# Reading an antibody interface with an epoxide hydrolase domain protein

The target is a limonene-1,2-epoxide hydrolase domain-containing protein from Actinomycetota, and the binder is an antibody Fv.

Target sequence: MSSPVDVVRHFCALMEQRDAEALRPLLAEGAVYQNVGMPAFTGPDAIVENMAAQFAMFPDAYAFEIVNLASDGSVVLTERLDYIQAPDGSKPAIPVMGTFVVDDEGRITRWTDYFDLNLIMKLMQGEDISALVPATA

Starting design: VH: EVQLVQSGAEVKKPGESLKISCKGSGYTFTKSVIGWVRQMPGKGLEWMGLIYPKNGKTEYSPSFQGQVTISADKSITTAYLQWSSLKASDTAMYYCARQPPGASGAYDSWGQGTLVTVSS VL: DIVMTQTPLSSPVTLGQPASISCRSSQSLKGFLGDLMLSWLQQRPGQPPRLLIYEASKRLSGVPDRFSGSGAGTDFTLKISRVEAEDVGVYYCMQGLAYPNTFGGGTKVEIK

The predicted pose of the binder on its target:
């Protein structure tokens, strides 16, 4: 049985494989995924379909780099740099805070991401956002 | 005004090489994607692939992977589609098209087309 | 690959009457930001394709308002409120969500 931290690290690492079905075994039947400010997705089918769409939209640059992580029992808090492909093909990093809840069977029951949606909207409109995000190491 | 101007019609024999061009003007070339679309005589549109001129990254339809090469020269704002060995089945009209930011994956400007005829 | 199914294959229409073209995708075309990654192209005889509608319902500048797009998820419609002679041609839906980008099979609009 993997710890909640191990589950979350594995889940984030799978993003670079860009295989949405690879995520399914790590999702509980009632798992809820939400980007705050946007509608939630409930259950593995809805989550996997949404992640497949995200991978298709960002074909080469979809990665979750964990910068900092803390846990409290079943709850895992992550500070991440999420690398996504811009419309011009560049791969900017978007700062994200993400929370996870992992059950006793090692499955994610809740995944909530917090980020500034205006940054994503500016990026998709072709704007340079480098001055609006923390510098990457 | 955004314009995509393609190179002229080509008549070739099987086995010959070919490189056709698509020159963009009226926009920042490196901010947009250039896609290539084939239309066989009397048929619909087929997406072949695209290039991100800023970094040279390409995506290919599985049907065209290994069959063509897509490239760009950003210093002259030009994208290319090339074959190392043409087949008679490559006879078609070829379009380039621009995919700008903010258009949700749409191609908002199209070249006039390059007719490629490959016959013995 | 996302399959795009267009109906009808041919739409003969009396001049001045409406036309309606349907496009269905094999999966949702809703992007990460909630935008519908569906566009409509017109190809007049002997001409390159021309973008009419993007994001399912947004008309490109310079496209007449007799063209309208609607839909959600997997089902999309292009309507021409009053067909004019210049509207003769083949209309394609296209999804821009996933690679390979894919087109519908086309709908030929013609005056009967």

The site on the target includes a hydrophobic helical surface (Met57, Leu117, Ile120, Met121, Met124), a loop running from Gln85 to Lys91, and the neighbors Pro59 and Asp60. At the start, VL Phe32 and VL Leu33 meet the helices, while VH Tyr52, VH Lys54 and VH Asn55 hold the loop.

Binder residues carry the label VH or VL, and unlabelled residues belong to the target. Numbering is sequential along each chain and follows no antibody scheme. All structures and binding outcomes here are computed predictions, not experimental measurements.

## VL K30Q and VL F32M

Do VL K30Q and VL F32M damage binding to the target?

Result: They do; predicted binding suffers badly against the starting design. VL Phe32 originally rests against Gln54, Met57 and Ile120, whereas VL Lys30 only grazes Ala53. The variant cannot be placed reliably. Trading a rigid ring for a flexible chain is a plausible cause, but the two mutations are not separated.

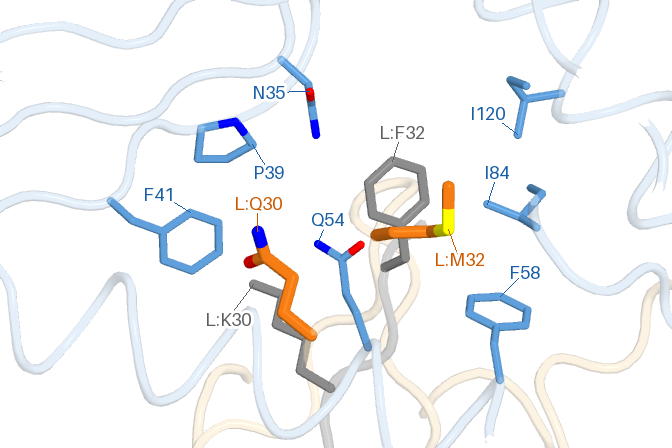
VL F32M and VL K30Q are shown with target residues including Gln54, Phe58 and Ile120, with old side chains gray, new ones orange and the target's blue. The close-ups each come from a single predicted structure, whose polar contacts are dashed; a bond that most other predictions lack is treated as absent in the text.

## VH V33A

What happens to affinity when VH V33A is introduced?

Result: Predicted affinity rises, and this design becomes the running best. Valine and alanine both just brush Pro87. The visible gain lies elsewhere, as VL Leu33 now reaches Leu117 and Met121. A smaller side chain in CDR-H1 may let the Fv settle more closely against the helices.

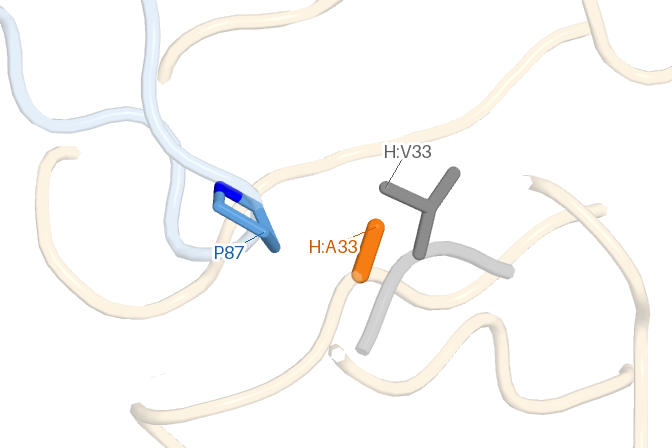
VH V33A is shown beside target Pro87.

## VH Y52P

How would VH Y52P change engagement with the target?

Result: It greatly weakens modelled engagement, so the tyrosine stays. In CDR-H2, VH Tyr52 hydrogen-bonds to Gln85 and lies against Gln85, Pro87, Asp88 and Gly89. With proline, no dependable binding arrangement emerges. Proline has neither the aromatic ring nor the hydroxyl, and it may also distort the backbone.

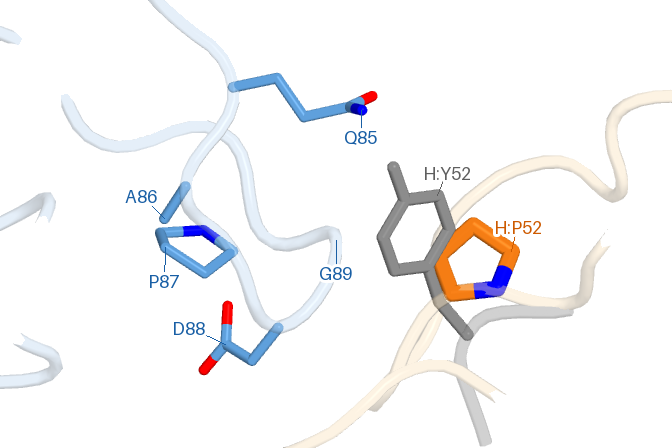
VH Y52P is laid onto the earlier pose, beside target Gln85 through Gly89.

## VH N55Y

What is the expected outcome of VH N55Y?

Result: Probably much diminished binding, and the running best stands. VH Asn55 hydrogen-bonds to the backbone of Gly89, while the variant's position on the target is uncertain. A short amide seems to suit this close approach, where a bulky ring may not fit.

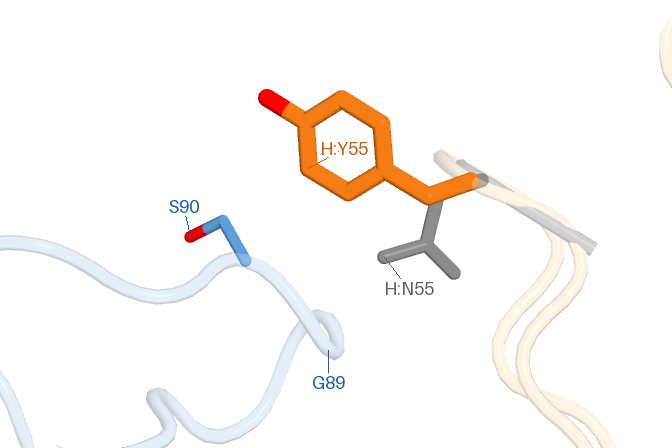
VH N55Y is laid onto the earlier pose, beside target Gly89 and Ser90.

## VL G31S and VL L97F

Is the design with VL G31S and VL L97F likely to gain or lose affinity?

Result: It is predicted to lose a great deal, and the pair is dropped. VL Ser31 presses on Met57, which the glycine hardly reached, and VL Phe97 meets Ala53 and Ala56 where leucine met Met57. Elsewhere, VH Tyr52 loses packing with Gln85, VL Phe32 with Phe115, and VL Leu33 with Leu117. Added bulk at either position may buy local contact at the expense of the wider fit.

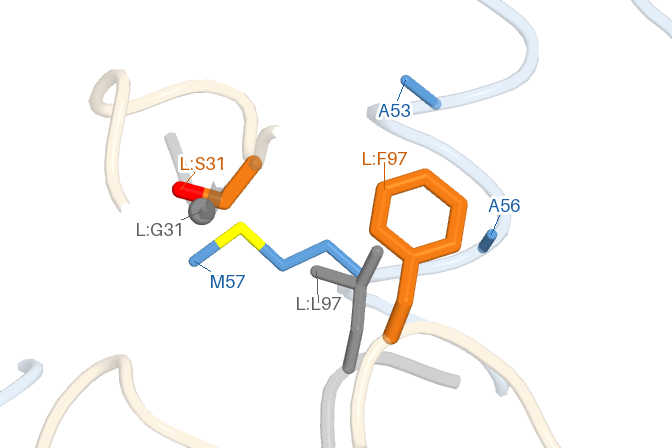
VL G31S and VL L97F are shown with target Ala53, Ala56 and Met57.

## VH E59D and VL Y99R

Is binding worse or better with VH E59D and VL Y99R?

Result: Better, by prediction, and both enter the running best. VH Glu59 skims Pro59 and Asp60, while the shorter aspartate skims only Pro59, perhaps easing repulsion between the acids. VL Arg99 replaces the tyrosine's packing against Pro59 with glancing contacts to Ala56 and Pro59. These contacts do not clearly explain the gain.

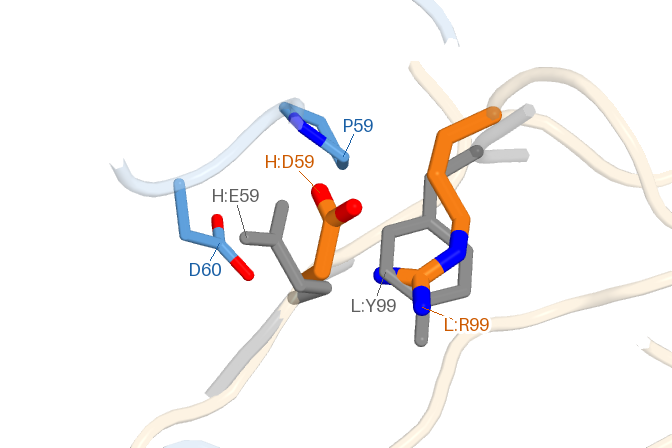
VH E59D and VL Y99R are shown with target Pro59 and Asp60.

## VH G102N and VL L33F

Do VH G102N and VL L33F harm binding?

Result: They do; computed binding suffers severely, and neither is kept. In CDR-H3, VH Asn102 retains the glycine's backbone hydrogen bond with Met124 and adds contact with Gln125. VL Phe33 keeps the leucine's partners and adds Met57, but neighboring VL Phe32 loses Ile120. The adjacent rings may crowd each other, though either mutation could be responsible.

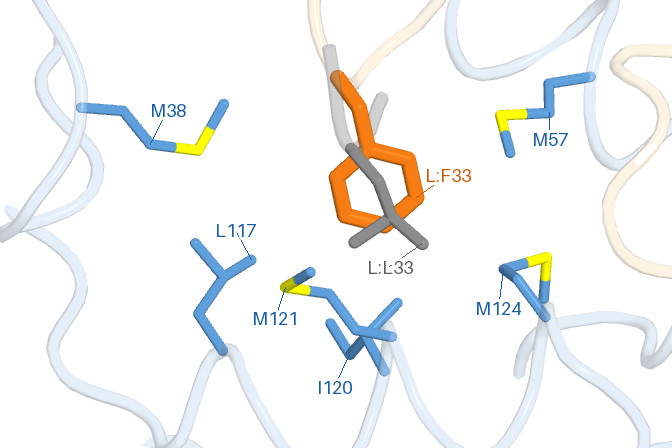
VL L33F is shown with target Met38, Met57, Leu117, Ile120, Met121 and Met124.

## VH K57E

What happens to affinity with VH K57E?

Result: Predicted affinity holds roughly steady, and the running best is unchanged. VH Lys57 forms a salt bridge with Asp60 but sits near the positive Lys91. Glutamate reverses this, pairing with Lys91 while sitting near the negative Asp60. Each charge meets both attraction and repulsion, which plausibly makes the exchange even.

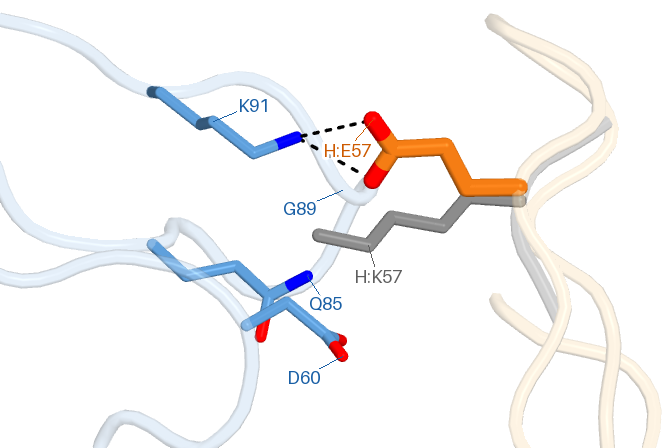
VH K57E is shown with target Asp60, Gln85, Gly89 and Lys91.

## VH K31Y and VH S32Y

How would VH K31Y and VH S32Y alter engagement?

Result: They sharply weaken predicted engagement and are discarded. Both original CDR-H1 residues lightly touch Pro87, and VH Lys31 also skirts Asp88 and Gly126. The variant has no trustworthy placement. Two large rings may overfill this edge, but such faint contacts cannot settle the cause.

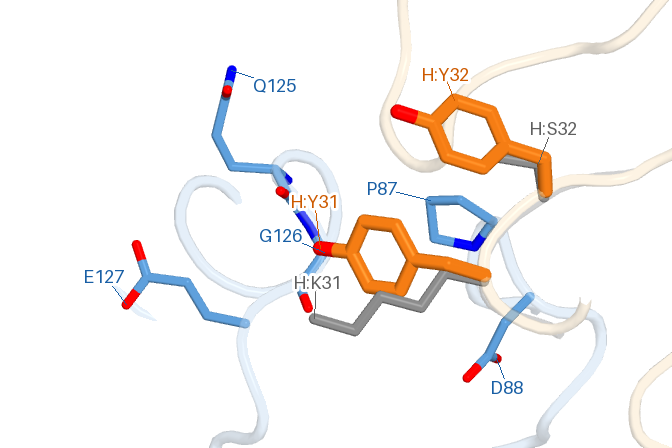
VH K31Y and VH S32Y are laid onto the earlier pose, near target Pro87, Asp88 and Gly126.

## VH G102D and VL F32M

What should we expect from VH G102D with VL F32M?

Result: Greatly diminished binding is expected, so the running best stays. VH Gly102 pairs with the Met124 backbone, and VL Phe32 nestles among Met38, Gln54, Phe115 and Ile120. After mutation, the binding geometry is unresolved. Both designs containing VL F32M behave this way, which suggests that the ring matters, although neither tests it alone.

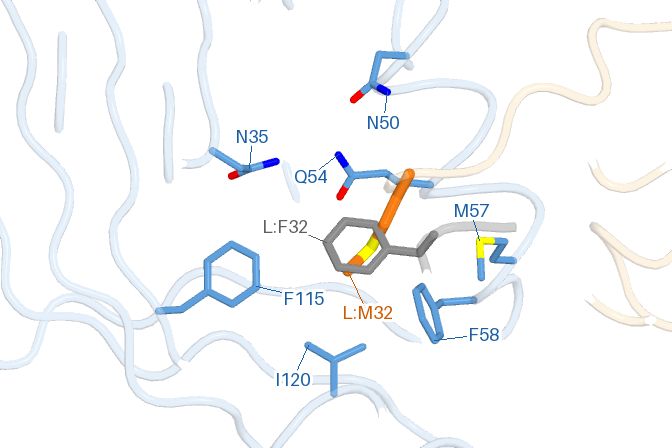
VL F32M is shown with target residues including Gln54, Met57, Phe115 and Ile120.

## VH K57E and VL R99Y

Is affinity likely to be gained or lost with VH K57E and VL R99Y?

Result: A gain is predicted, and both are carried forward. VH Glu57 again swaps the Asp60 salt bridge for one with Lys91, and the restored VL Tyr99 lies against Pro59, which arginine only grazed. Since VH K57E alone changes little, the tyrosine appears to supply the gain in this background. Aromatic faces often pack well against proline rings.

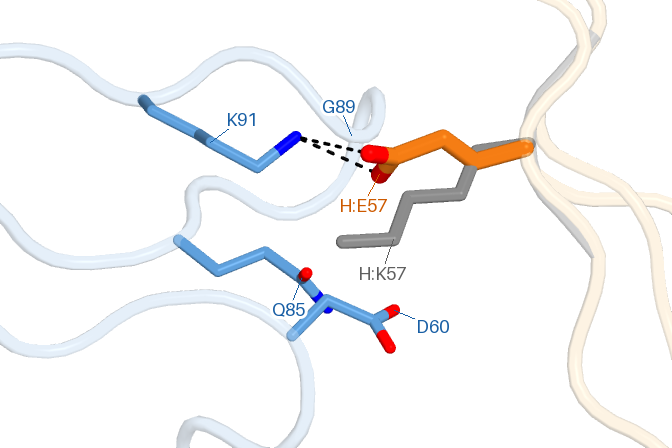
VH K57E appears with target Asp60, Gln85, Gly89 and Lys91.

## VH E57Y

Is binding worse or better with VH E57Y?

Result: Far worse in the prediction, so the glutamate remains. Tyrosine gives up the Lys91 salt bridge, hydrogen-bonds to Gln85 and leans on Asp88 and Gly89. The binder shifts, and VH Tyr52 loses its Gln85 hydrogen bond and its packing with Gln85 and Gly89. New hydrogen bonds from VH Lys54 and VH Asn55 to the target's backbone apparently do not make up for displacing it.

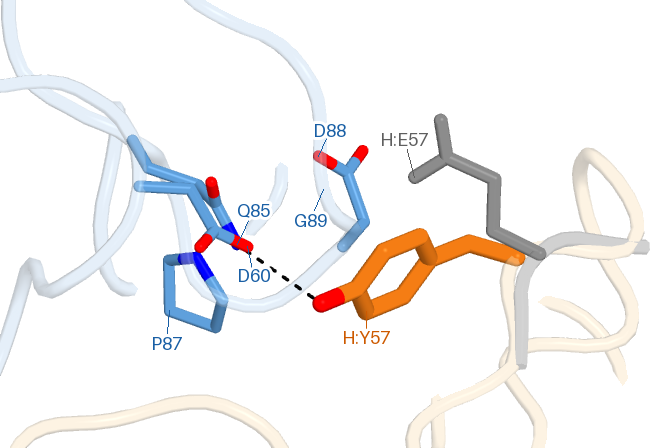
VH E57Y is shown near target Asp60, Gln85, Asp88 and Gly89, with the old binder laid onto the new pose.

## VH G102M and VL Y99W

Do VH G102M and VL Y99W impair binding?

Result: They do; modelled binding suffers heavily, and neither is retained. VH Met102 preserves the backbone bond with Met124 and adds contact with Gln125, while VL Trp99 covers Pro59 as tyrosine did. The contacts leave this loss unexplained.

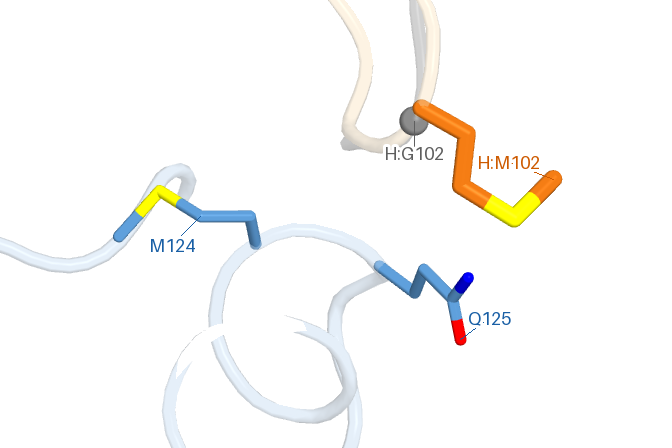
VH G102M is shown with target Met124 and Gln125.

## VL L33W and VL Y99W

What happens to affinity when VL L33W and VL Y99W are introduced?

Result: Predicted affinity falls steeply, and the running best stands. VL Trp33 gains Met38 but loses Met121 and Met124, and VL Phe32 comes away from Phe115 and Ile120. VL Trp99 still meets Pro59. As with VL L33F, a larger residue seems to disturb VL Phe32, though VL Y99W may share the blame.

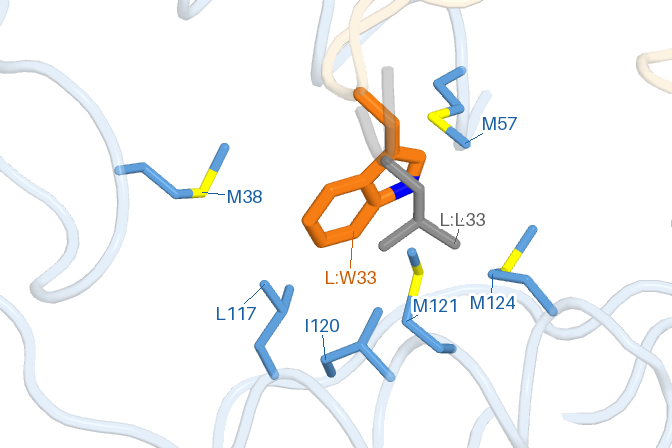
VL L33W is shown with target Met38, Met57, Leu117, Ile120, Met121 and Met124.

## VL L97F and VL Y99F

How would VL L97F and VL Y99F change engagement?

Result: They strengthen predicted engagement and join the running best. In CDR-L3, VL Phe97 keeps Met57 and adds Ala53, while VL Phe99 maintains the Pro59 contact without a hydroxyl. Broader hydrophobic coverage may help, but neither mutation is isolated. The earlier loss with VL L97F may therefore reflect its partner, VL G31S, or the different background.

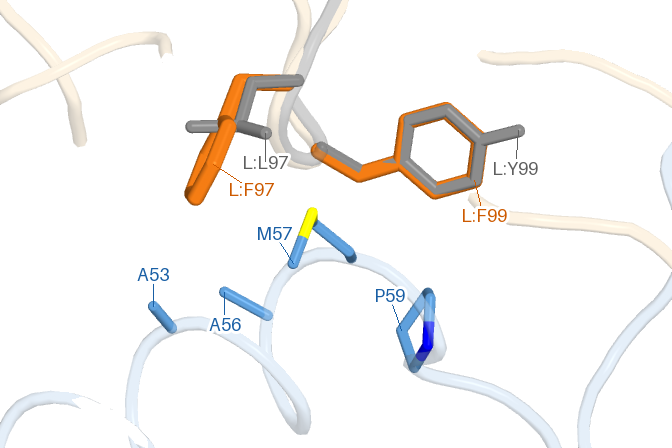
VL L97F and VL Y99F are shown with target Ala53, Ala56, Met57 and Pro59.

## What the target asks of a binder

The best design overall carries VH V33A, VH K57E, VH E59D, VL L97F and VL Y99F, and is predicted to bind far better than the start.

Final design: VH: EVQLVQSGAEVKKPGESLKISCKGSGYTFTKSAIGWVRQMPGKGLEWMGLIYPKNGETDYSPSFQGQVTISADKSITTAYLQWSSLKASDTAMYYCARQPPGASGAYDSWGQGTLVTVSS VL: DIVMTQTPLSSPVTLGQPASISCRSSQSLKGFLGDLMLSWLQQRPGQPPRLLIYEASKRLSGVPDRFSGSGAGTDFTLKISRVEAEDVGVYYCMQGFAFPNTFGGGTKVEIK

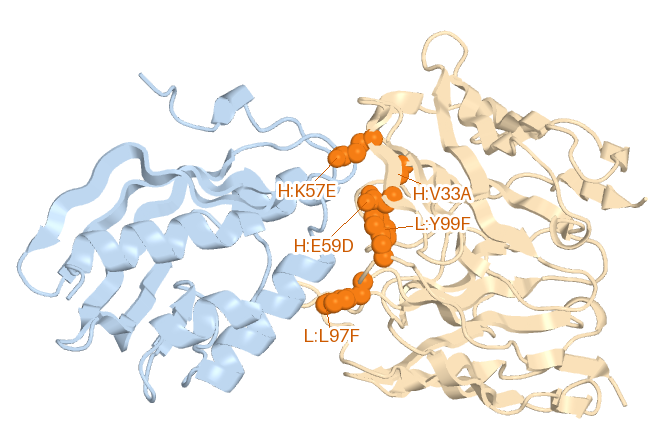
The final complex shows the target in pale blue and the binder in pale orange, with side chains that differ from the start as orange spheres.

On the helical surface, the predictions favor well-fitted hydrophobic residues: aromatic VL Phe32, aliphatic VL Leu33, and VL Phe97 against Ala53 and Met57. Phenylalanine or tyrosine at VL position 99 suits Pro59.

At the target's loop, they favor VH Tyr52 and VH Asn55 for hydrogen bonds, with a small VH Ala33 nearby. The best design also retains VH Lys54 paired with Asp88, VH Pro101 against Pro87, and VH Gly102 bonded to Met124. VH position 57 accepts either charge.

The predictions disfavor proline at VH position 52 and tyrosine at VH positions 55 and 57. With less certainty, because the mutations come in pairs, they also disfavor methionine at VL position 32, tryptophan at VL position 99, and added bulk at VL positions 31 and 33 or VH positions 31, 32 and 102. Overall, they favor new contacts that leave VH Tyr52 and VL Phe32 undisturbed.